The starting design was a 112-residue nanobody directed at the toxin HicA from Campylobacterales. Every binding outcome described here is a prediction, drawn from computed structures of the two proteins together, and nothing was measured.

Target sequence: MASKDKLLKRIQNNPKAVSFADLQKLLEYNGFVLDRVKGSHHTFYKGDITFTIPYRKPVKEIYVKIALKFIQGDNQ

Starting nanobody: EVQLVESGGGLVQAGGSLRLSCVASGIISSIRVMAWYRQPPGNERDWVATIYDDLISYADSVKGRFTVSRDNAKNTLYLQMNSLEPEDTATYYCWDDRDTIWGQGTLVTVSS

Backbone model:
Amino acid sequence: MASKDKLLKRIQNNPKAVSFADLQKLLEYNGFVLDRVKGSHHTFYKGDITFTIPYRKPVKEIYVKIALKFIQGDNQ
Amino acid sequence: EVQLVESGGGLVQAGGSLRLSCVASGIISSIRVMAWYRQPPGNERDWVATIYDDLISYADSVKGRFTVSRDNAKNTLYLQMNSLEPEDTATYYCWDDRDTIWGQGTLVTVSS
């Protein structure tokens, strides 16, 4: 079983307790690249999509849910 | 280039309501992550709400009193603020994820 599949499942099961590092790994596994950091705001891109996440411990749930929509939307 | 212009701020009594608008120019029909922030006098900028598609989340301090909505045809994001309290006094900023840009802000003052 691929480690990115375990990470995705863990994040889906508990989106309120996701570390920034884990969310970044999930994004990178799915083709996002860290573009820039301004203060706490980390901007990732994939093609024409950009997505900015404020650093926080844990990451605010809304940003986790948005990331999942980007990743799962590509599969549909 | 994307530009954000906030409006609708002003002086309001505690318990009152205001509706803020944020007009985004240069954005064509895409669903985007947008947010409202506020900066109380002498303090750091605080998160208020984030919207993307059908996902909306609010800071605990504003839940039940503030409502975010948008009109994609007008490229406009709204913040309806009800039951305003003096603690809501701040400059309110619109934010767009595309270029990590901020508007110039609109001042809301809530008096007791």

Residues are numbered sequentially along each chain, without an antibody numbering scheme. The nanobody covered two surfaces. On the target's helical face, its CDR2 residues Thr50, Tyr52, Leu55 and Ser57 lay over a patch formed by Ile62, Tyr63, Lys65, Ile66, Lys69 and Phe70, while its Asp53 and Asp54 made salt bridges to Lys69. On the target's strands, CDR3 residues Trp95, Asp97, Asp99 and Thr100 met Arg36, His41, Phe51 and Thr52. The nanobody's Val33, in CDR1, spanned both surfaces, and its framework residues Tyr37 and Trp47 reached the target's His41 and Lys60, respectively. A script chose the edits, applying each set to the best design so far, called the working design.

The first design changed aspartate 97 to tryptophan in CDR3 and was a poorer predicted binder. Asp97 had rested against the target's Phe51 and Thr52, hydrogen bonding to both the side chain and backbone of Thr52. The variant could not be placed reliably, but a bulky indole would probably struggle to reproduce such close polar contacts.

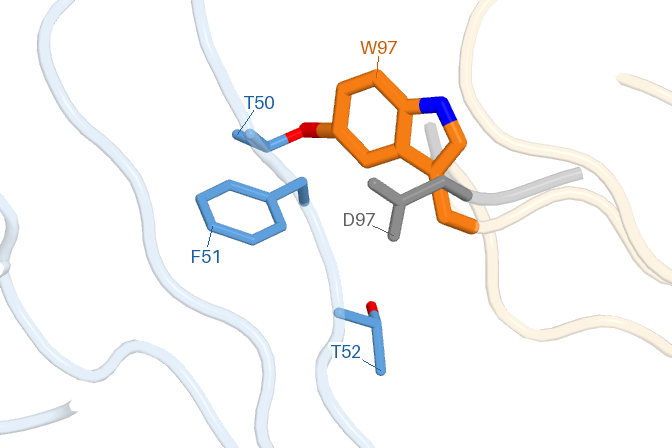
Aspartate 97 to tryptophan beside the target's Thr50, Phe51 and Thr52, with the old side chain gray, the new one orange and target residues blue. The close-ups each come from a single predicted structure, whose polar contacts are dashed; only those that persist from model to model count as bonds in the text.

In CDR1, changing arginine 32 to leucine was computed to be unfavorable. Arg32 had only grazed the target's Thr50, and the variant's position on the target was uncertain. So faint a contact did not explain the loss.

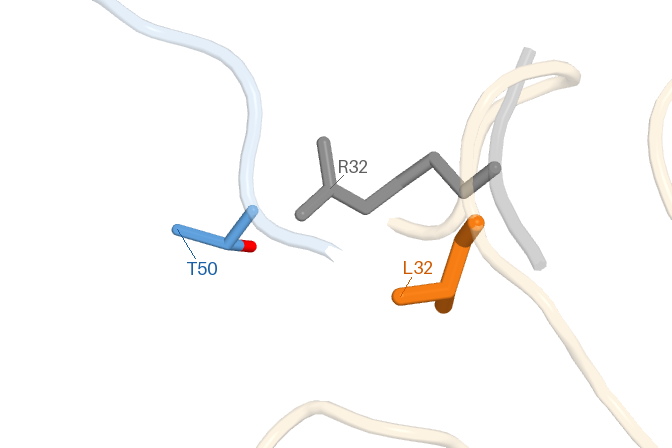
Arginine 32 to leucine, near the target's Thr50.

Changing tyrosine 52 to glutamine, in CDR2, weakened predicted binding. The tyrosine ring had lain across the target's Ile66, Lys69 and Phe70. No dependable complex emerged with glutamine, whose flexible, polar side chain offers less surface to cover such a hydrophobic patch.

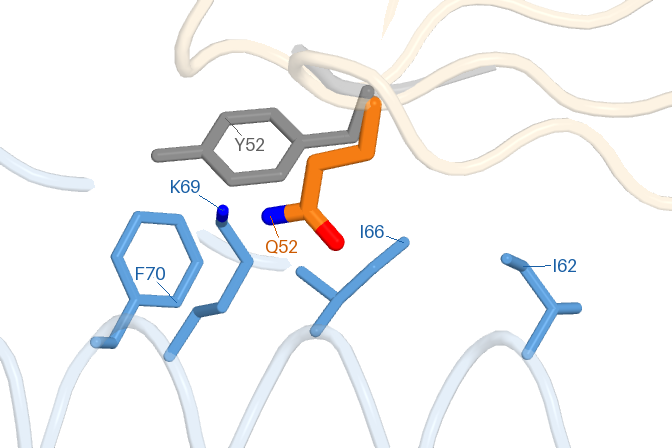
Tyrosine 52 to glutamine, laid onto the earlier pose, with the target's Ile62, Ile66, Lys69 and Phe70.

With tyrosine 52 to serine, the nanobody was less likely to bind, by the model. Again its placement was unresolved. Serine retained a hydroxyl but had neither the ring nor the reach, suggesting that these were what mattered against the target's Ile66 and Phe70.

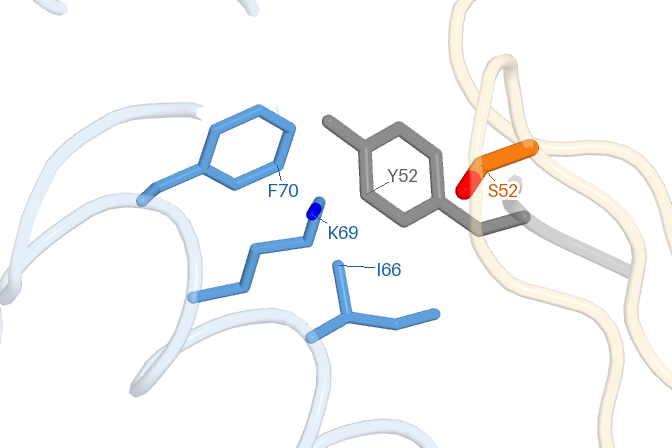
Tyrosine 52 to serine, with the target's Ile66, Lys69 and Phe70.

Further along CDR2, serine 57 to glycine gave a better predicted binder. Serine had leaned on the target's Ile62, which glycine only brushed. The nanobody's Trp47 now packed against Ile62, although its Leu55 lost contact with the target's Lys69. Removing a small polar side chain may have let the large framework ring settle onto the isoleucine. This became the working design.

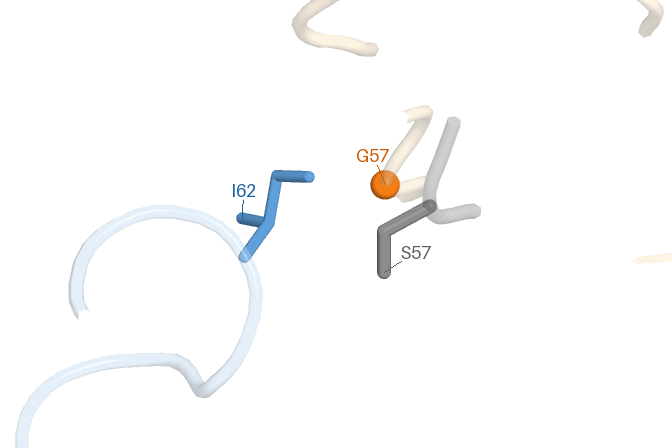
Serine 57 to glycine, beside the target's Ile62.

Changing leucine 55 to methionine, also in CDR2, left predicted binding about the same. Methionine kept leucine's contacts with the target's Lys65 and Ile66 and added Lys69, while the nanobody's Asp53 stopped packing against that lysine. Both side chains can lie along the hydrocarbon stems of lysines, which may explain the even trade. Leucine stayed.

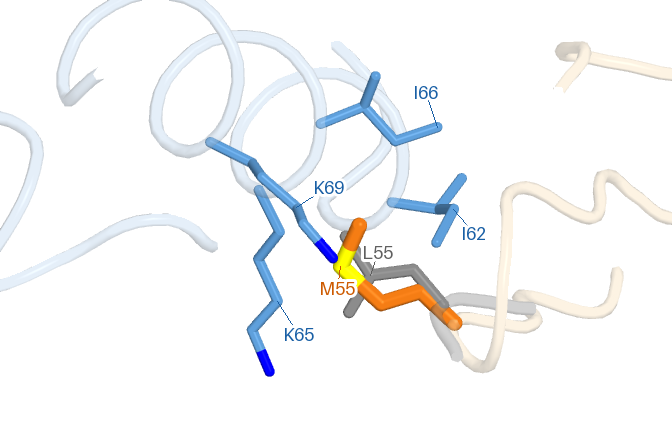
Leucine 55 to methionine, among the target's Ile62, Lys65, Ile66 and Lys69.

The design carrying tyrosine 52 to aspartate was expected to be a weaker binder. Aspartate still touched the target's Ile66 and formed a salt bridge with Lys69, but it gave up Phe70. The nanobody's Asp54 lost its own bridge to Lys69, and Asp53 its packing there. New backbone hydrogen bonds from CDR3 to the target's Thr52 and Arg36 did not compensate. The added acid apparently just competed for a lysine that already had partners, at the cost of the ring.

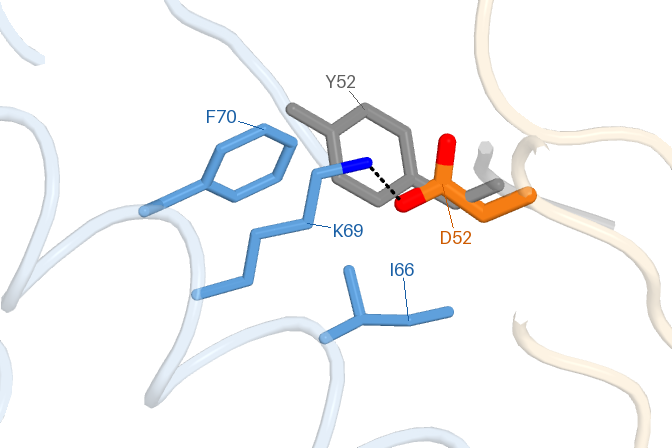
Tyrosine 52 to aspartate, facing the target's Ile66, Lys69 and Phe70.

Tyrosine 52 to phenylalanine was computed to be roughly neutral. The ring held the same three target residues, Ile66, Lys69 and Phe70. Elsewhere, the nanobody's Leu55 regained Lys69 and the backbone of its Asp97 bonded to the target's Thr52, while its Thr100 lost a hydrogen bond to the target's Arg36. Read alongside serine, this implied that the ring mattered and the hydroxyl was dispensable. The working design kept tyrosine.

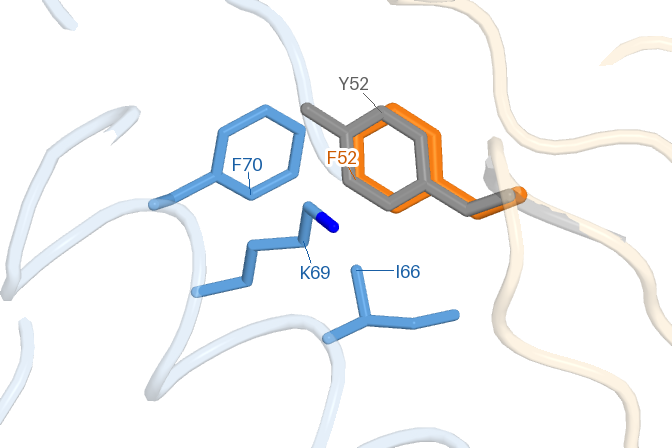
Tyrosine 52 to phenylalanine, against the target's Ile66, Lys69 and Phe70.

In CDR3, threonine 100 to glutamate made little difference to predicted binding. Threonine had hydrogen bonded to and packed against the target's Arg36. Glutamate replaced this with a salt bridge, and the nanobody's Leu55 again reached the target's Lys69. Charged groups must shed water to pair, which may be why the bridge brought no net gain. Threonine was retained.

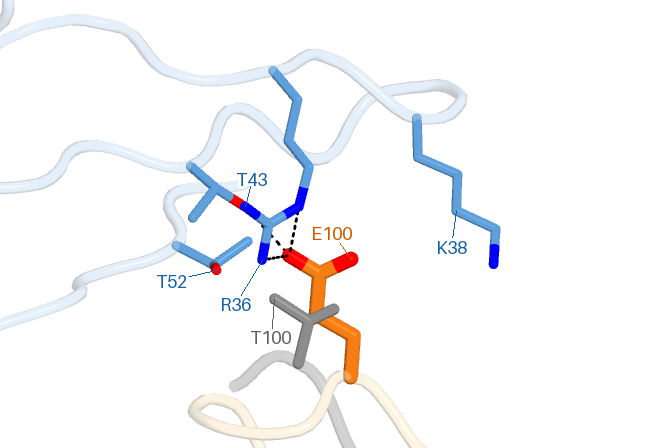
Threonine 100 to glutamate, near the target's Arg36, Lys38, Thr43 and Thr52.

The next design combined leucine 55 to tryptophan with threonine 100 to glutamate, and predicted binding was far weaker. The model could not settle on a complex. Because Glu100 alone had been neutral, suspicion fell on Trp55. A rigid double ring may not fit beside the target's Lys65 and Ile66, where leucine and methionine both had.

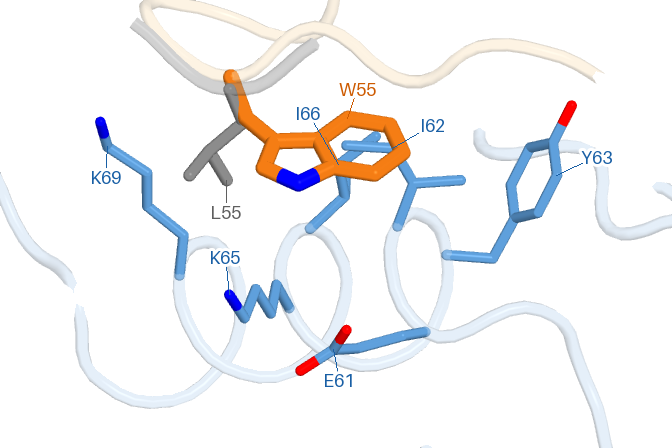
Leucine 55 to tryptophan, laid onto the earlier pose, with the target's Ile62, Lys65, Ile66 and Lys69.

Pairing arginine 32 to asparagine with glycine 57 to leucine produced a poorer predicted binder. In the working design, Arg32 had no consistent target contact and Gly57 just skimmed the target's Ile62. The variant had no trustworthy placement. Leucine may have crowded Ile62, but an earlier edit at 32 had also been unfavorable, so the two effects could not be separated.

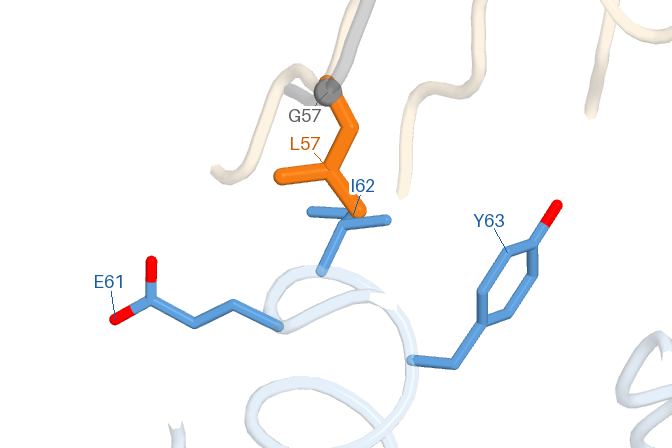
Glycine 57 to leucine, laid onto the earlier pose, beside the target's Glu61, Ile62 and Tyr63.

Glycine 57 to lysine was computed to be strongly unfavorable. No reliable pose was found. A long, charged side chain would probably intrude where the nanobody's Trp47 met the target's Ile62, and would bring positive charge toward a surface already bearing several lysines.

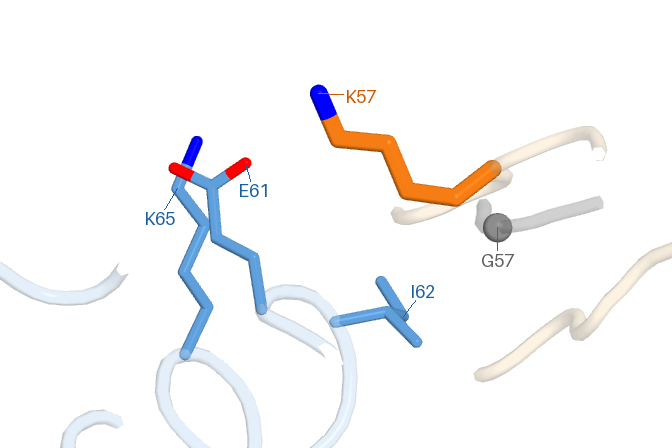
Glycine 57 to lysine, near the target's Glu61, Ile62 and Lys65.

After glycine 57 to valine, the nanobody was expected to bind more weakly. It adopted a different pose, with Val57 against the target's Lys69 instead of near Ile62. That even a small branched residue shifted the complex suggested that the original arrangement left very little room here.

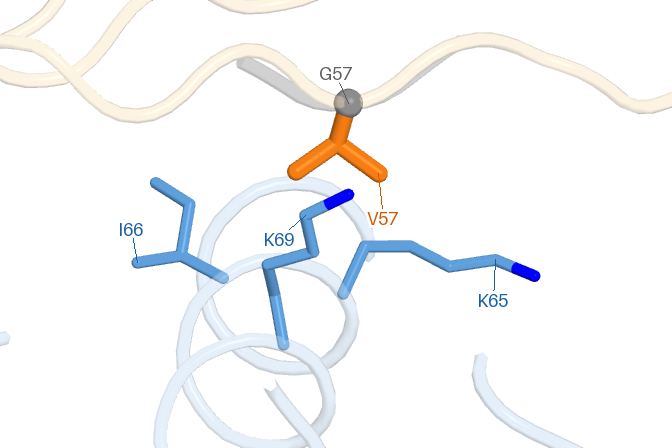
Glycine 57 to valine, with the old binder laid onto the new pose, beside the target's Lys65, Ile66 and Lys69.

Changing arginine 98 to glutamine in CDR3 made the nanobody more likely to bind, by the model. The backbone of Arg98 had hydrogen bonded to the target's Thr50, whereas Gln98 had no persistent contact. The nanobody's Leu55 recovered its packing on the target's Lys69. These contacts hardly explained the gain, though shedding a positive charge may have helped against a target rich in lysine and arginine. Gln98 joined Gly57 in the working design.

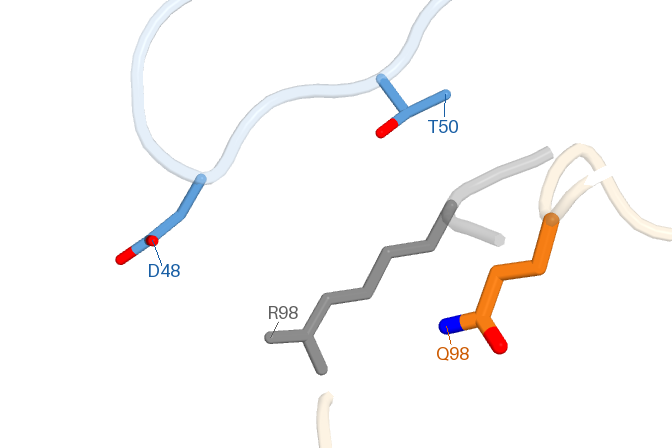
Arginine 98 to glutamine, near the target's Asp48 and Thr50.

Aspartate 54 to arginine in CDR2, together with tryptophan 95 to arginine in CDR3, gave weaker predicted binding. Neither arginine engaged the target steadily. Position 54 lost its salt bridge to the target's Lys69, and position 95 its packing on His41 and Thr52. The nanobody's Tyr37, Asp53 and Asp97 also lost contacts, and new hydrogen bonds to the target's Thr50 and Thr52 did not make up the difference. Charge repulsion and the missing ring were both plausible causes, but neither edit was tested alone.

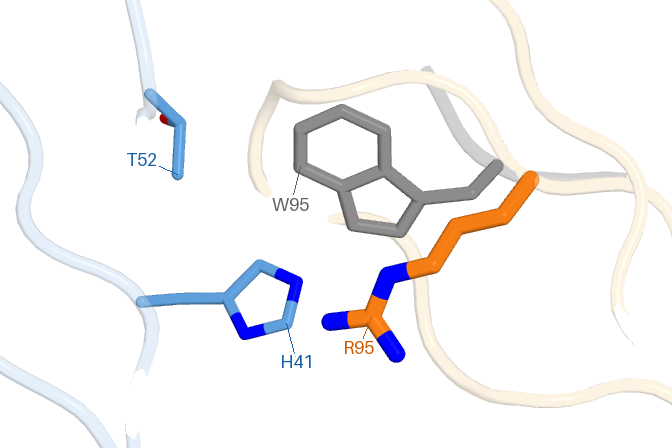
Tryptophan 95 to arginine, beside the target's His41 and Thr52.

Aspartate 54 to glutamate, combined with aspartate 99 to tryptophan in CDR3, was computed to be favorable. Glu54 preserved the salt bridge to the target's Lys69. Asp99 had made only glancing contact with the target's Arg36, and Trp99 had no regular partner. The longer acid might have reached the lysine more comfortably, but the contacts did not account for the gain or assign it to either edit. Both were carried forward.

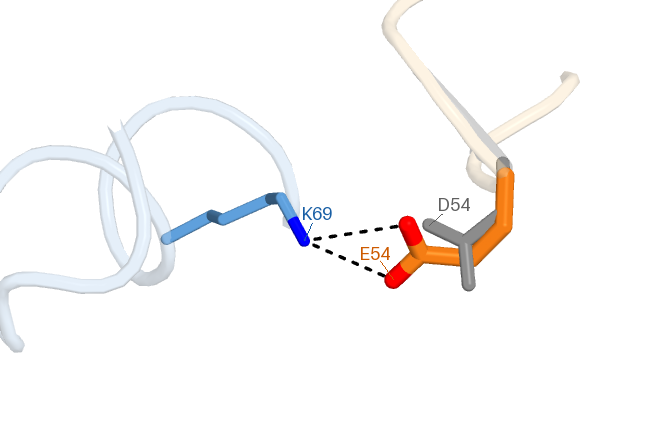
Aspartate 54 to glutamate, with the target's Lys69.

Threonine 100 to tryptophan yielded a much poorer predicted binder. Tryptophan packed against the target's Lys38, His41 and Thr52 and hydrogen bonded to Thr52. However, threonine's bond to the target's Arg36 disappeared, and the nanobody's Asp97 came away from the target's Phe51. Despite touching more residues, the large ring may have disturbed the fit of CDR3 on the strands.

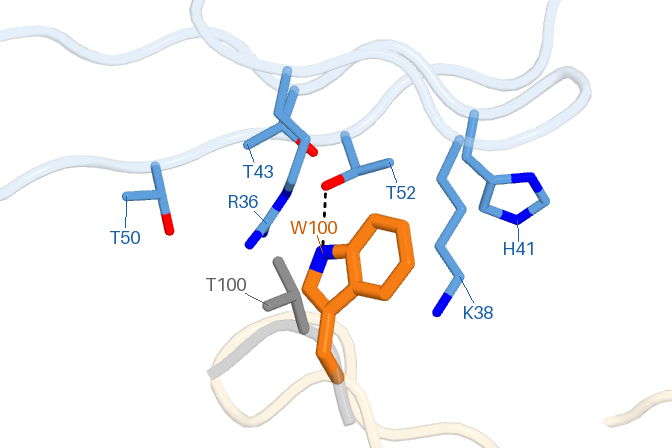
Threonine 100 to tryptophan, among the target's Arg36, Lys38, His41 and Thr52.

With tyrosine 52 to arginine, the nanobody was far less likely to bind, by the model. The complex was too uncertain to read contacts from. The edit removed the ring that had covered the target's Ile66 and Phe70 and introduced a positive charge where it could repel Lys69. That double cost may explain why it fared so poorly.

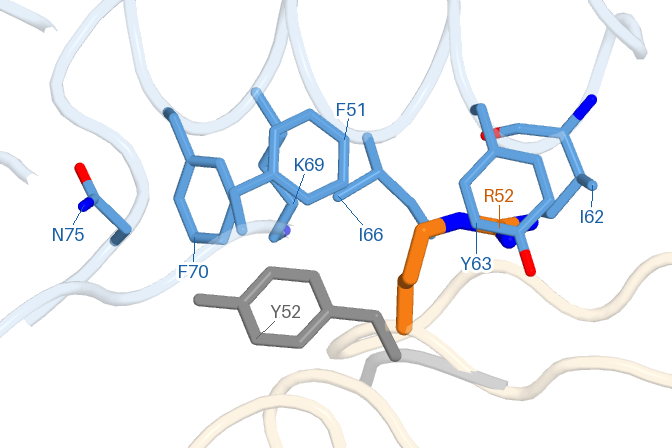
Tyrosine 52 to arginine, laid onto the earlier pose, with the target's Ile66, Lys69 and Phe70.

Changing aspartate 97 to asparagine strengthened predicted binding. Asn97 still packed on the target's Thr52 and bonded to its backbone, and its own backbone now made a hydrogen bond to that residue too. It lost the contact with the target's Phe51, while the nanobody's Gln98 came to rest on the target's Thr50. Asparagine is nearly the same shape as aspartate but uncharged, and can donate as well as accept hydrogen bonds, which probably suited this snug polar site. The edit was kept.

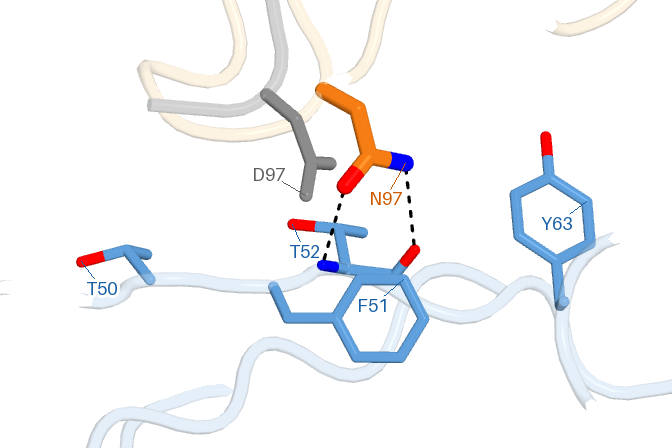
Aspartate 97 to asparagine, with the target's Thr50, Phe51, Thr52 and Tyr63.

That design was the best overall, a far better predicted binder than the start, with a confidently modeled interface. It carried aspartate 54 to glutamate, serine 57 to glycine, aspartate 97 to asparagine, arginine 98 to glutamine and aspartate 99 to tryptophan.

Final nanobody: EVQLVESGGGLVQAGGSLRLSCVASGIISSIRVMAWYRQPPGNERDWVATIYDELIGYADSVKGRFTVSRDNAKNTLYLQMNSLEPEDTATYYCWDNQWTIWGQGTLVTVSS

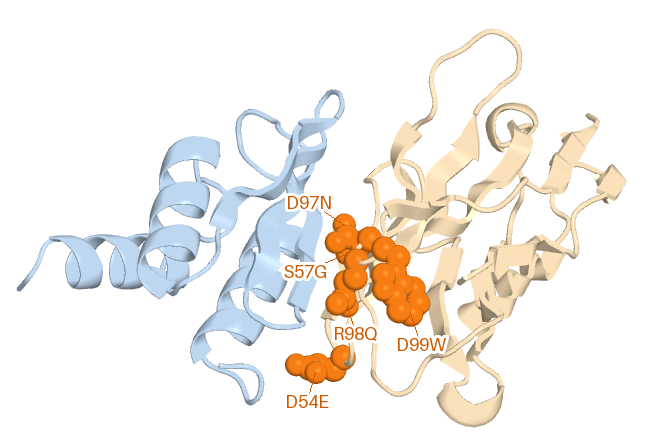
The whole final complex, with the target pale blue, the nanobody pale orange and side chains that differ from the start as orange spheres.

On HicA's helical face, the predictions favor an aromatic ring at nanobody position 52 over the target's Ile66, Lys69 and Phe70, leucine or methionine at 55, and acids at 53 and 54 to pair with Lys69. They favor glycine at 57, with the nanobody's Trp47 and Thr50 covering the target's Ile62 and its Val33 against Ile66 and Phe70. On the strands, they favor a compact, neutral hydrogen bonder at 97 for the target's Thr52, glutamine over arginine at 98, and threonine or glutamate at 100 for the target's Arg36. They disfavor losing the ring at 52, adding bulk at 57, and placing tryptophan at 97, 100 or probably 55. They also argue against replacing the nanobody's Arg32, for reasons the contacts left unclear, and against adding positive charge near the target's lysines.